# A Minibinder Against Trm112p-like Protein from Tubulinosematidae

Target, Trm112p-like protein from Tubulinosematidae: MKPFLLQILRCNNCKKHSSLKLFPKKINKTEYEIDKLKLMPSKELIEELNETFQKFEGYVVPHSEIDSINEESLSLIKLLFCNEVEEGELKCRECDEVYFINEGIPSFIKNK
Binder, starting design: GKTFKELLEELAEKPNGPSEEAVALVKDFIERALKFSDYMSKAELRFIYENAKELVAQVLQNEAQNQ

Computed backbone of the complex, before any changes:
């Protein structure tokens, strides 16, 4: 699962947009060939993902870049597209529902 | 399975269907998913499609219960 999907997903229980927080257990650092984002994340999401992926030695946006980041920034593209989560969880901030990620695929069905 | 277009058509075909607000929420999600579809793997597209399908089903079910 690529982190940019957090900007698109809705919680399957409460239907809130952008309510899911990512909790990786295993990541894979990959290469991805885009040169421009279609949607800019909030600063809050960037900082949250930095904290998350720093723990896994993943790609992060350096603190010196956060205030000047834009849709062409390589560090941001790597944060959102090159930190593939292979195992972990999504948790809704609003209703606390948990969705498991297995083999890079999140499930909205309870037992997976 | 069904395409995103077929999901939108299913929403529009109910004569006493969901509220305009509920339809707008699902349309917005589907339109964003289509905008980003070229960035997604097949597995990610399948996951987003299942998310959209569940939202459509829940919107249609909730409207029936409110009546």
């Amino acid at each position: 699962m690529k982190p940019f999907l957090l900007q698109i997903l809705r919680c399957n229980n409460c239907k809130k947009h952008s309510s899911l927080k990512l909790f990786p257990k295993k990541i894979n650092k990959t290469e991805y060939e885009i040169d421009k984002l279609k949607l800019m994340p909030s600063k809050e999401l960037i900082e949250e993902l930095n904290e998350t992926f720093q723990k896994f030695e993943g790609y992060v946006v350096p603190h010196s870049e956060i205030d000047s980041i834009n849709e062409e920034s390589l560090s941001l593209i790597k944060l959102l597209f090159c930190n593939e989560v292979e195992e972990g969880e999504l948790k809704c901030r609003e209703c606390d529902e948990v969705y498991f990620i297995n083999e890079g695929i999140p499930s909205f069905i309870k037992n997976k | 399975g069904k395409t995103f277009k077929e999901l939108l058509e299913e929403l529009a075909e109910k004569p006493n269907g969901p509220s305009e607000e509920a339809v707008a929420l699902v349309k917005d999600f589907i339109e964003r998913a289509l905008k980003f579809s070229d960035y997604m793997s097949k597995a990610e597209l399948r996951f987003i499609y299942e998310n959209a399908k569940e939202l459509v089903a829940q919107v249609l079910q909730n409207e029936a219960q409110n009546q």

All structures and outcomes below are computed, not measured: they are a structural model's likely but unverified predictions.

1. Summary for F29->E: a neutral change, by prediction. F29 is on the binder's helix 2, where its ring rests against target I8 and R10. In the variant, E29 gives up I8 but keeps R10, now through a salt bridge (a pairing of opposite charges). Nearby, D28 gains a hydrogen bond to target H17, while K35 loses its contact with target K38. A plausible reading is that the new charge pairing makes up for the lost greasy contact. The starting design remains the current lead, with F29 in place.

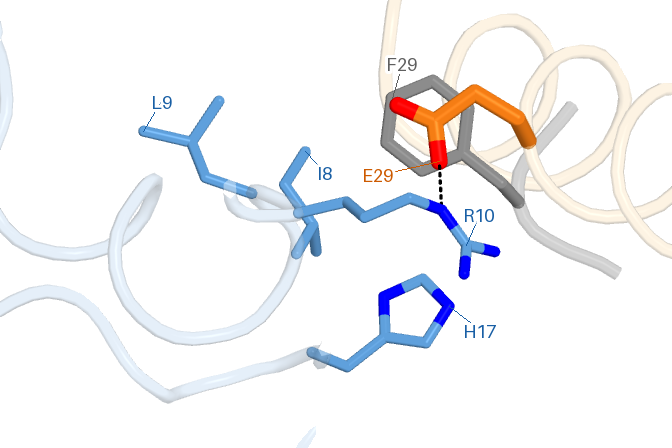
Close-up of F29->E with target residues I8, L9, R10 and H17; the old side chain is gray, the new one orange and the target blue. In every panel, a dashed line is a polar contact in that particular model; some don't hold up in repeat predictions, and the text doesn't count them.

2. For the Q58->E variant, binding to the target probably persists unchanged. Position 58 is on helix 3 of the binder, facing target K15. Q58 touches K15 and hydrogen-bonds to it; E58 replaces both with a salt bridge. An acid beside a lysine is sensible chemistry, but here the model sees no net gain, perhaps because the glutamine was already serving K15 well. The mutation is not carried forward.

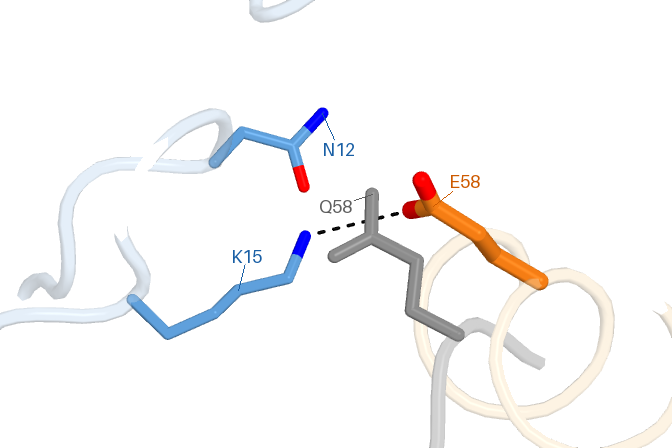
Close-up of Q58->E with target residues N12 and K15.

3. Evaluated L25->I/N62->D. This binder is predicted to bind more strongly than the running best, by a plain margin. At the start, L25 on helix 2 only grazes target R10, and N62, near the end of helix 3, has no lasting partner on the target. In the variant, I25 rests against R10 and D62 forms a salt bridge with K15. Around them, F29 adds a contact with L9, and F47 trades L9 for L5 and I105, while A43 loses I105 and E44 loses a hydrogen bond to the backbone of K2. The new charge pairing at D62 is an attractive explanation, but the two mutations came together, so neither can claim the gain. Both enter the current lead.

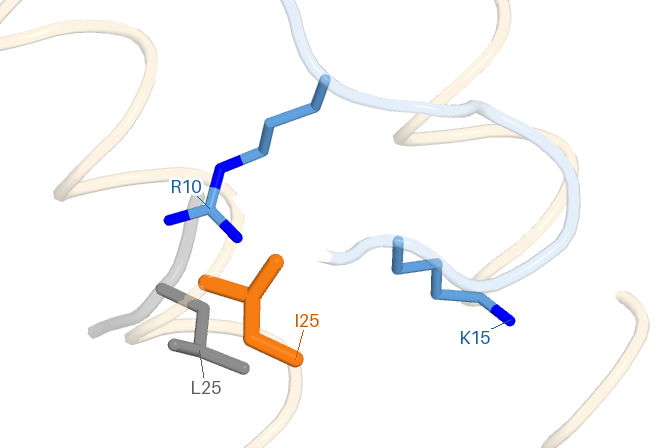
Close-up of L25->I with target residues R10 and K15.

4. Q58->K on the target: probable improvement, again a plain one. This is the same helix 3 position as in variant 2, now tested with D62 nearby. In the current lead, Q58 touches target N12 and K15. K58 keeps K15 and exchanges N12 for N13, while its neighbor V59 lets go of K15. A lysine beside a lysine looks unpromising on charge alone, and the contacts do not really explain the gain. One possibility is that the long, polar side chain suits the asparagines here. K58 joins the current lead.

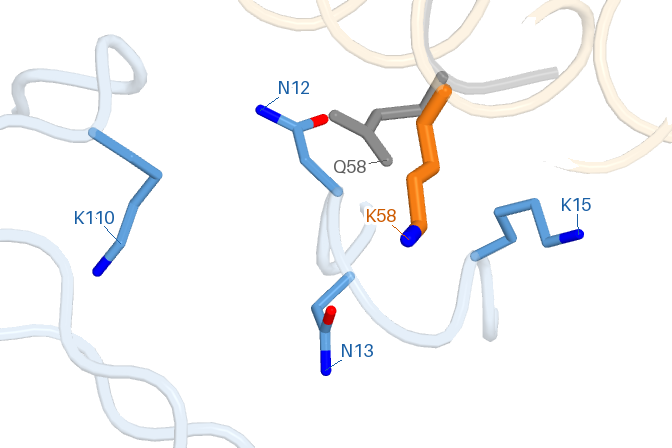
Close-up of Q58->K with target residues N12, N13, K15 and K110.

5. Summary for K58->Y: a setback, by prediction, and a plain one. Y58 still touches target K15 but no longer reaches N13. The effects spread to helix 2, where I25 loses its contact with R10 and D28 loses its salt bridge to the same residue. There are gains too: M40 meets F4, A43 meets I105 and F47 meets L9. The likeliest inference is that these greasy contacts do not repay the lost charge pairing at R10. The current lead keeps K58.

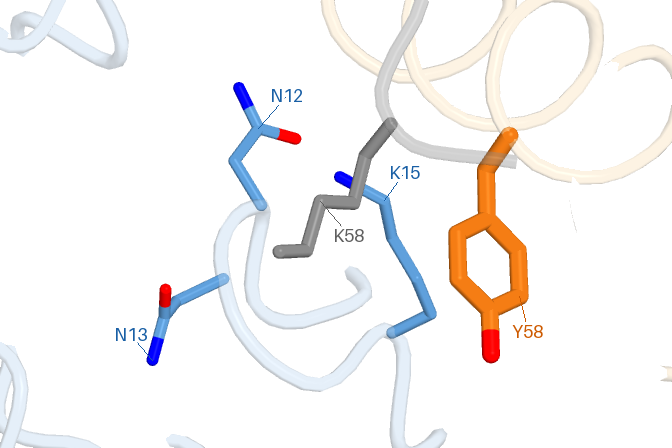
Close-up of K58->Y with target residues N12, N13 and K15.

6. For the F29->L/D62->R variant, binding to the target probably deteriorates, and by a large margin. In the current lead, F29 lies against target I8, L9 and R10, and D62 holds K15 through a salt bridge. With both residues changed, the model no longer settles on one placement of the binder, so there are no new contacts to read. Arginine at 62 would set positive charge against positive K15, which is a reasonable suspect. Leucine at 29 also gives up the aromatic ring, however, and nothing here separates the two mutations. Neither is kept.

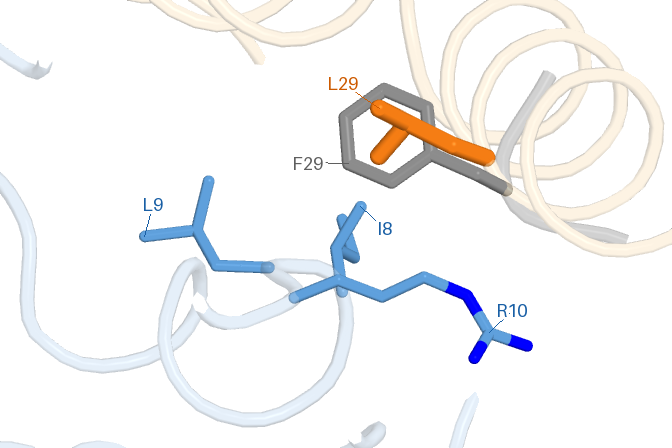
Close-up of F29->L with target residues I8, L9 and R10.

7. Evaluated E44->W. This binder is predicted to bind far more weakly than the running best. E44 is on helix 3, where it forms a salt bridge with target K2 and touches L5, although the like-charged E84 is also close by. With tryptophan there, the model finds no dependable arrangement of the two proteins. As a single mutation, this one does isolate the position. Tryptophan is bulky and uncharged, so it cannot replace the pairing with K2, and its size may be hard to fit. The current lead keeps E44.

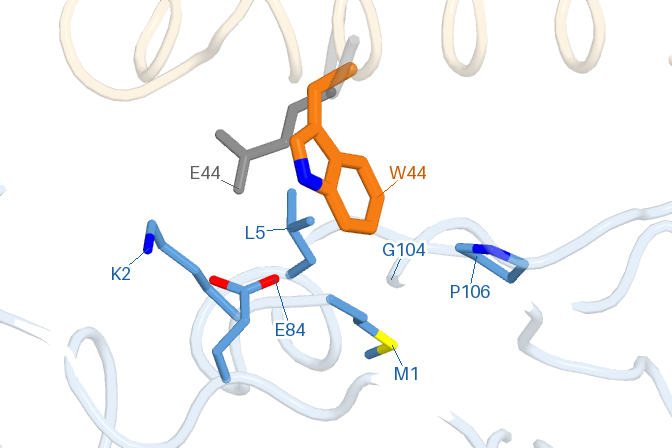
Close-up of E44->W with target residues M1, K2, L5, E84, G104 and P106.

8. K35->R on the target: probable wash. K35, on helix 2, meets target K38 in three ways: its backbone forms a hydrogen bond with K38, its side chain forms another to the backbone of K38, and the two residues touch. R35 reproduces all three. Lysine and arginine are both long and positively charged, so a near-identical result is unsurprising. K35 stays in the current lead.

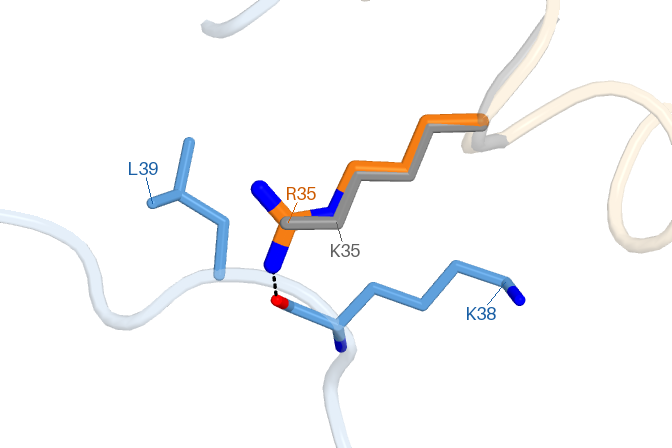
Close-up of K35->R with target residues K38 and L39.

9. Summary for K35->N: a neutral change, by prediction. This variant asks more of the same position, since asparagine is shorter and carries no charge. N35 keeps the hydrogen bond made by its own backbone to target K38, but the side chain's hydrogen bond and its touch on K38 both disappear. Binding is nonetheless expected to hold, which suggests that the side chain at 35 contributes little. The current lead is unchanged.

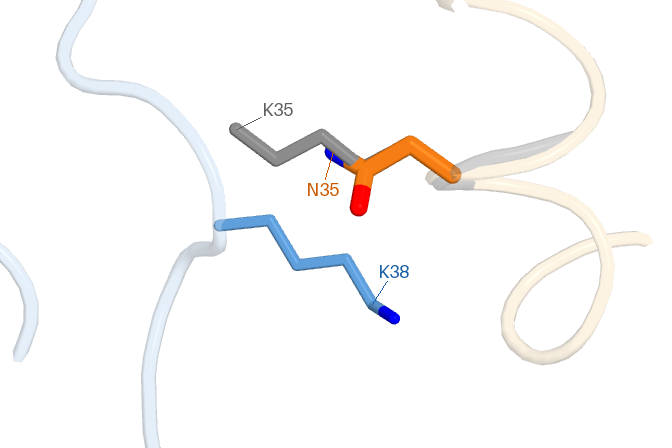
Close-up of K35->N with target residue K38.

10. For the N51->Q variant, binding to the target probably persists unchanged. N51, on helix 3, touches target L9 and F108, and its side chain hydrogen-bonds to N12 and to the backbone of R10. Q51 retains F108 and the bond to the backbone of R10 but loses L9 and N12. Its neighbor E54 also loses N12 and F108. Glutamine carries the same amide group as asparagine, and the hydrogen bond it preserves may be what matters most. N51 stays.

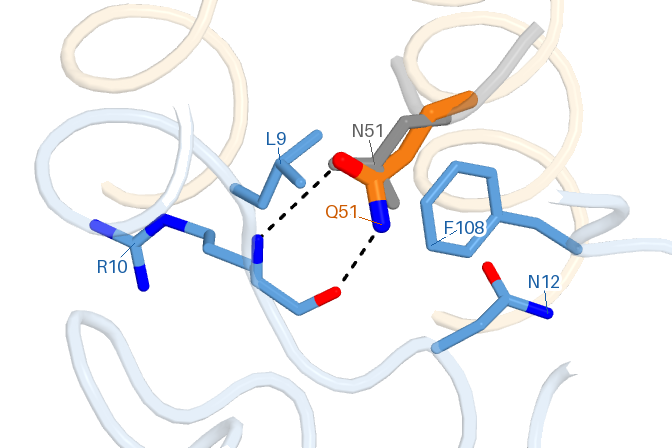
Close-up of N51->Q with target residues L9, R10, N12 and F108.

11. Evaluated F36->Y/L55->K. This binder is predicted to bind far more weakly than the running best. F36, on helix 2, nestles among target F4, I8, K38 and L39; L55, on helix 3, lies over R10 and K15. With both changed, the model cannot place the binder reliably. Lysine at 55 would bring a positive charge up to two positive target residues, which is an obvious concern. Tyrosine at 36 adds a polar group to a largely greasy setting, so it cannot be cleared on this evidence. Neither mutation is carried forward.

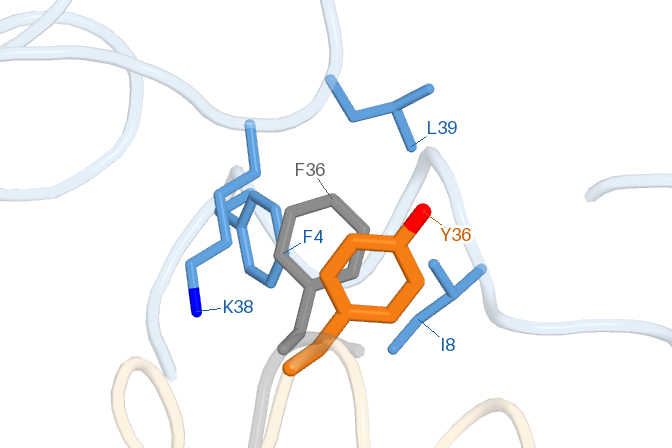
Close-up of F36->Y with target residues F4, I8, K38 and L39.

12. I25->Y/A33->M on the target: probable impairment, and a large one. Both positions are on helix 2. I25 touches target R10, while A33 comes only marginally near I8. Both replacements are larger than the originals, and the model again fails to find a trustworthy pose. Crowding is a fair guess, particularly where small A33 faces the target, but the paired mutations leave open which one does the harm. The current lead keeps I25 and A33.

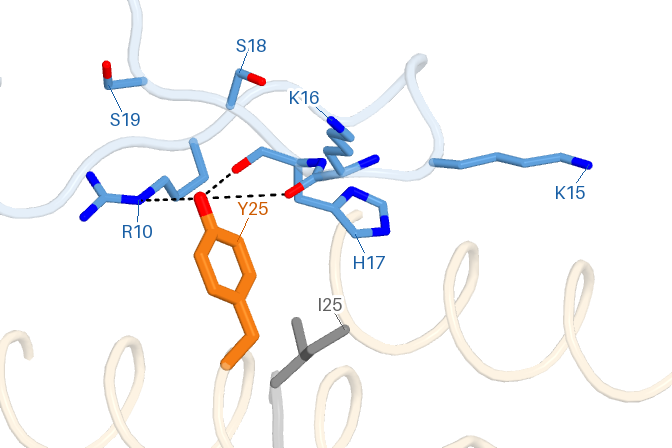
Close-up of I25->Y with target residues R10, K15, K16, H17, S18 and S19.

13. Summary for F36->Y/I48->V: an improvement, by prediction, of plain size. Y36 keeps all four partners of F36 (target F4, I8, K38 and L39), adds I34 and F81, and gains side-chain hydrogen bonds to the backbones of K38 and L39. On helix 3, the smaller V48 now only brushes L5, I8 and L9. R32 and K35 both pick up L39, although I25 loses R10. Tyrosine's mix of aromatic ring and polar group fits these contacts well, but I48->V came with it, so the credit stays shared. The result also shows that Y36 is not harmful in every setting, which shifts suspicion for variant 11 toward L55->K without proving it. Both mutations enter the current lead.

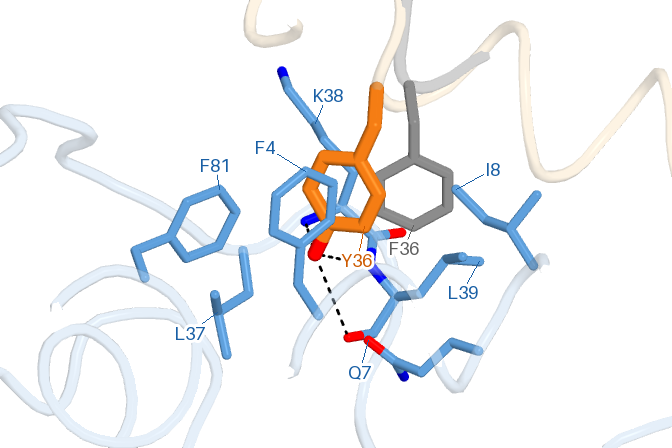
Close-up of F36->Y with target residues F4, Q7, I8, L37, K38, L39 and F81.

14. For the E54->M variant, binding to the target probably persists unchanged. E54, on helix 3, touches target N12 and F108; M54 keeps N12 and loses F108. The glutamate has no charged partner on the target, so removing its charge may simply cost little. E54 remains in the current lead.

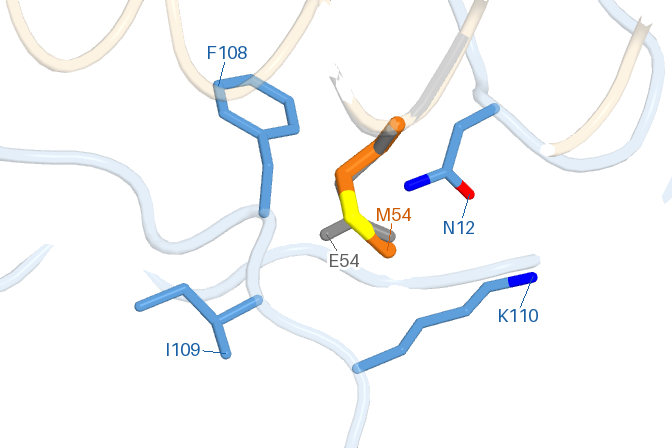
Close-up of E54->M with target residues N12, F108, I109 and K110.

15. Evaluated K35->L. This binder is predicted to bind as strongly as the running best. Since Y36 arrived, K35 touches target L39. L35 keeps that contact and adds K38, and over on helix 3, K58 gains N12. Even so, the extra contacts bring no predicted benefit, in keeping with the weak influence of this side chain in variants 8 and 9. K35 stays.

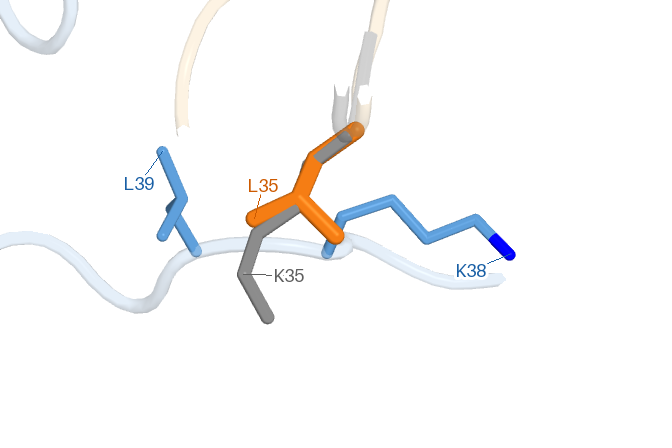
Close-up of K35->L with target residues K38 and L39.

16. P18->Q on the target: probable improvement, and a large one. Residue 18 is in a loop of the binder, ahead of helix 2, and has no lasting contact with the target either before or after the mutation. The only change at the interface is that V59, on helix 3, touches target K15 again. That seems too little to account for the size of the effect, so the contacts leave it unexplained. Proline restricts the backbone more than glutamine does, so an effect on the binder's own shape is possible, though nothing here shows it. Q18 is carried forward.

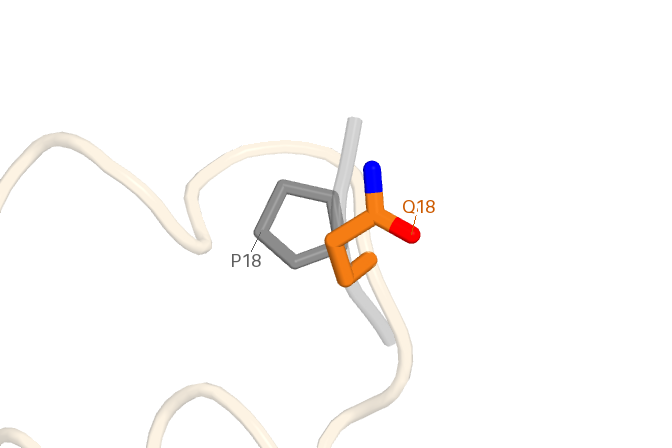
Close-up of P18->Q, with no target residue close enough to be drawn.

The last variant is the best design overall. It carries P18->Q, L25->I, F36->Y, I48->V, Q58->K and N62->D, and is predicted to bind far more strongly than the starting design.

Final design: GKTFKELLEELAEKPNGQSEEAVAIVKDFIERALKYSDYMSKAELRFVYENAKELVAKVLQDEAQNQ

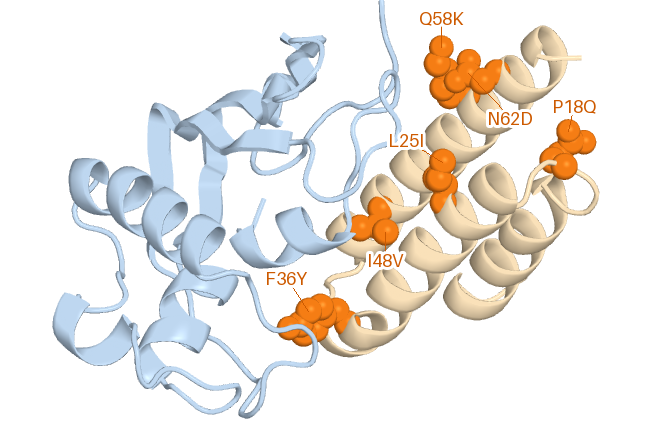
The whole final complex, with the target pale blue, the binder pale orange and the side chains that differ from the start shown as orange spheres.

What does this target want from a binder? The predictions favor two helices with different duties. On helix 2, position 36 wants an aromatic residue among target F4, I8 and L39, and tyrosine can add hydrogen bonds to the backbone there. D28 pairs with R10, and that pairing was lost in the weaker K58->Y variant. Position 29 accepts phenylalanine or glutamate, and position 35 is permissive.

On helix 3, the predictions favor keeping glutamate at 44, near K2, and an amide at 51, where asparagine and glutamine do equally well. Position 54 tolerates the loss of its charge. Lysine is the best choice seen at 58, and tyrosine is worse. F47, never varied, supplies greasy contact with L5, L9, I105 and P106. An acid at 62 suits K15, although its benefit was never isolated.

The clearest thing to avoid is tryptophan at 44. Added positive charge at 55 or 62, near K15, and added bulk at 25 or 33 are also best avoided, with less certainty because those mutations were tested in pairs. K58 shows that charge alone does not settle the matter. Finally, the loop at 18 deserves attention: a residue that never touches the target can still go with a large predicted change.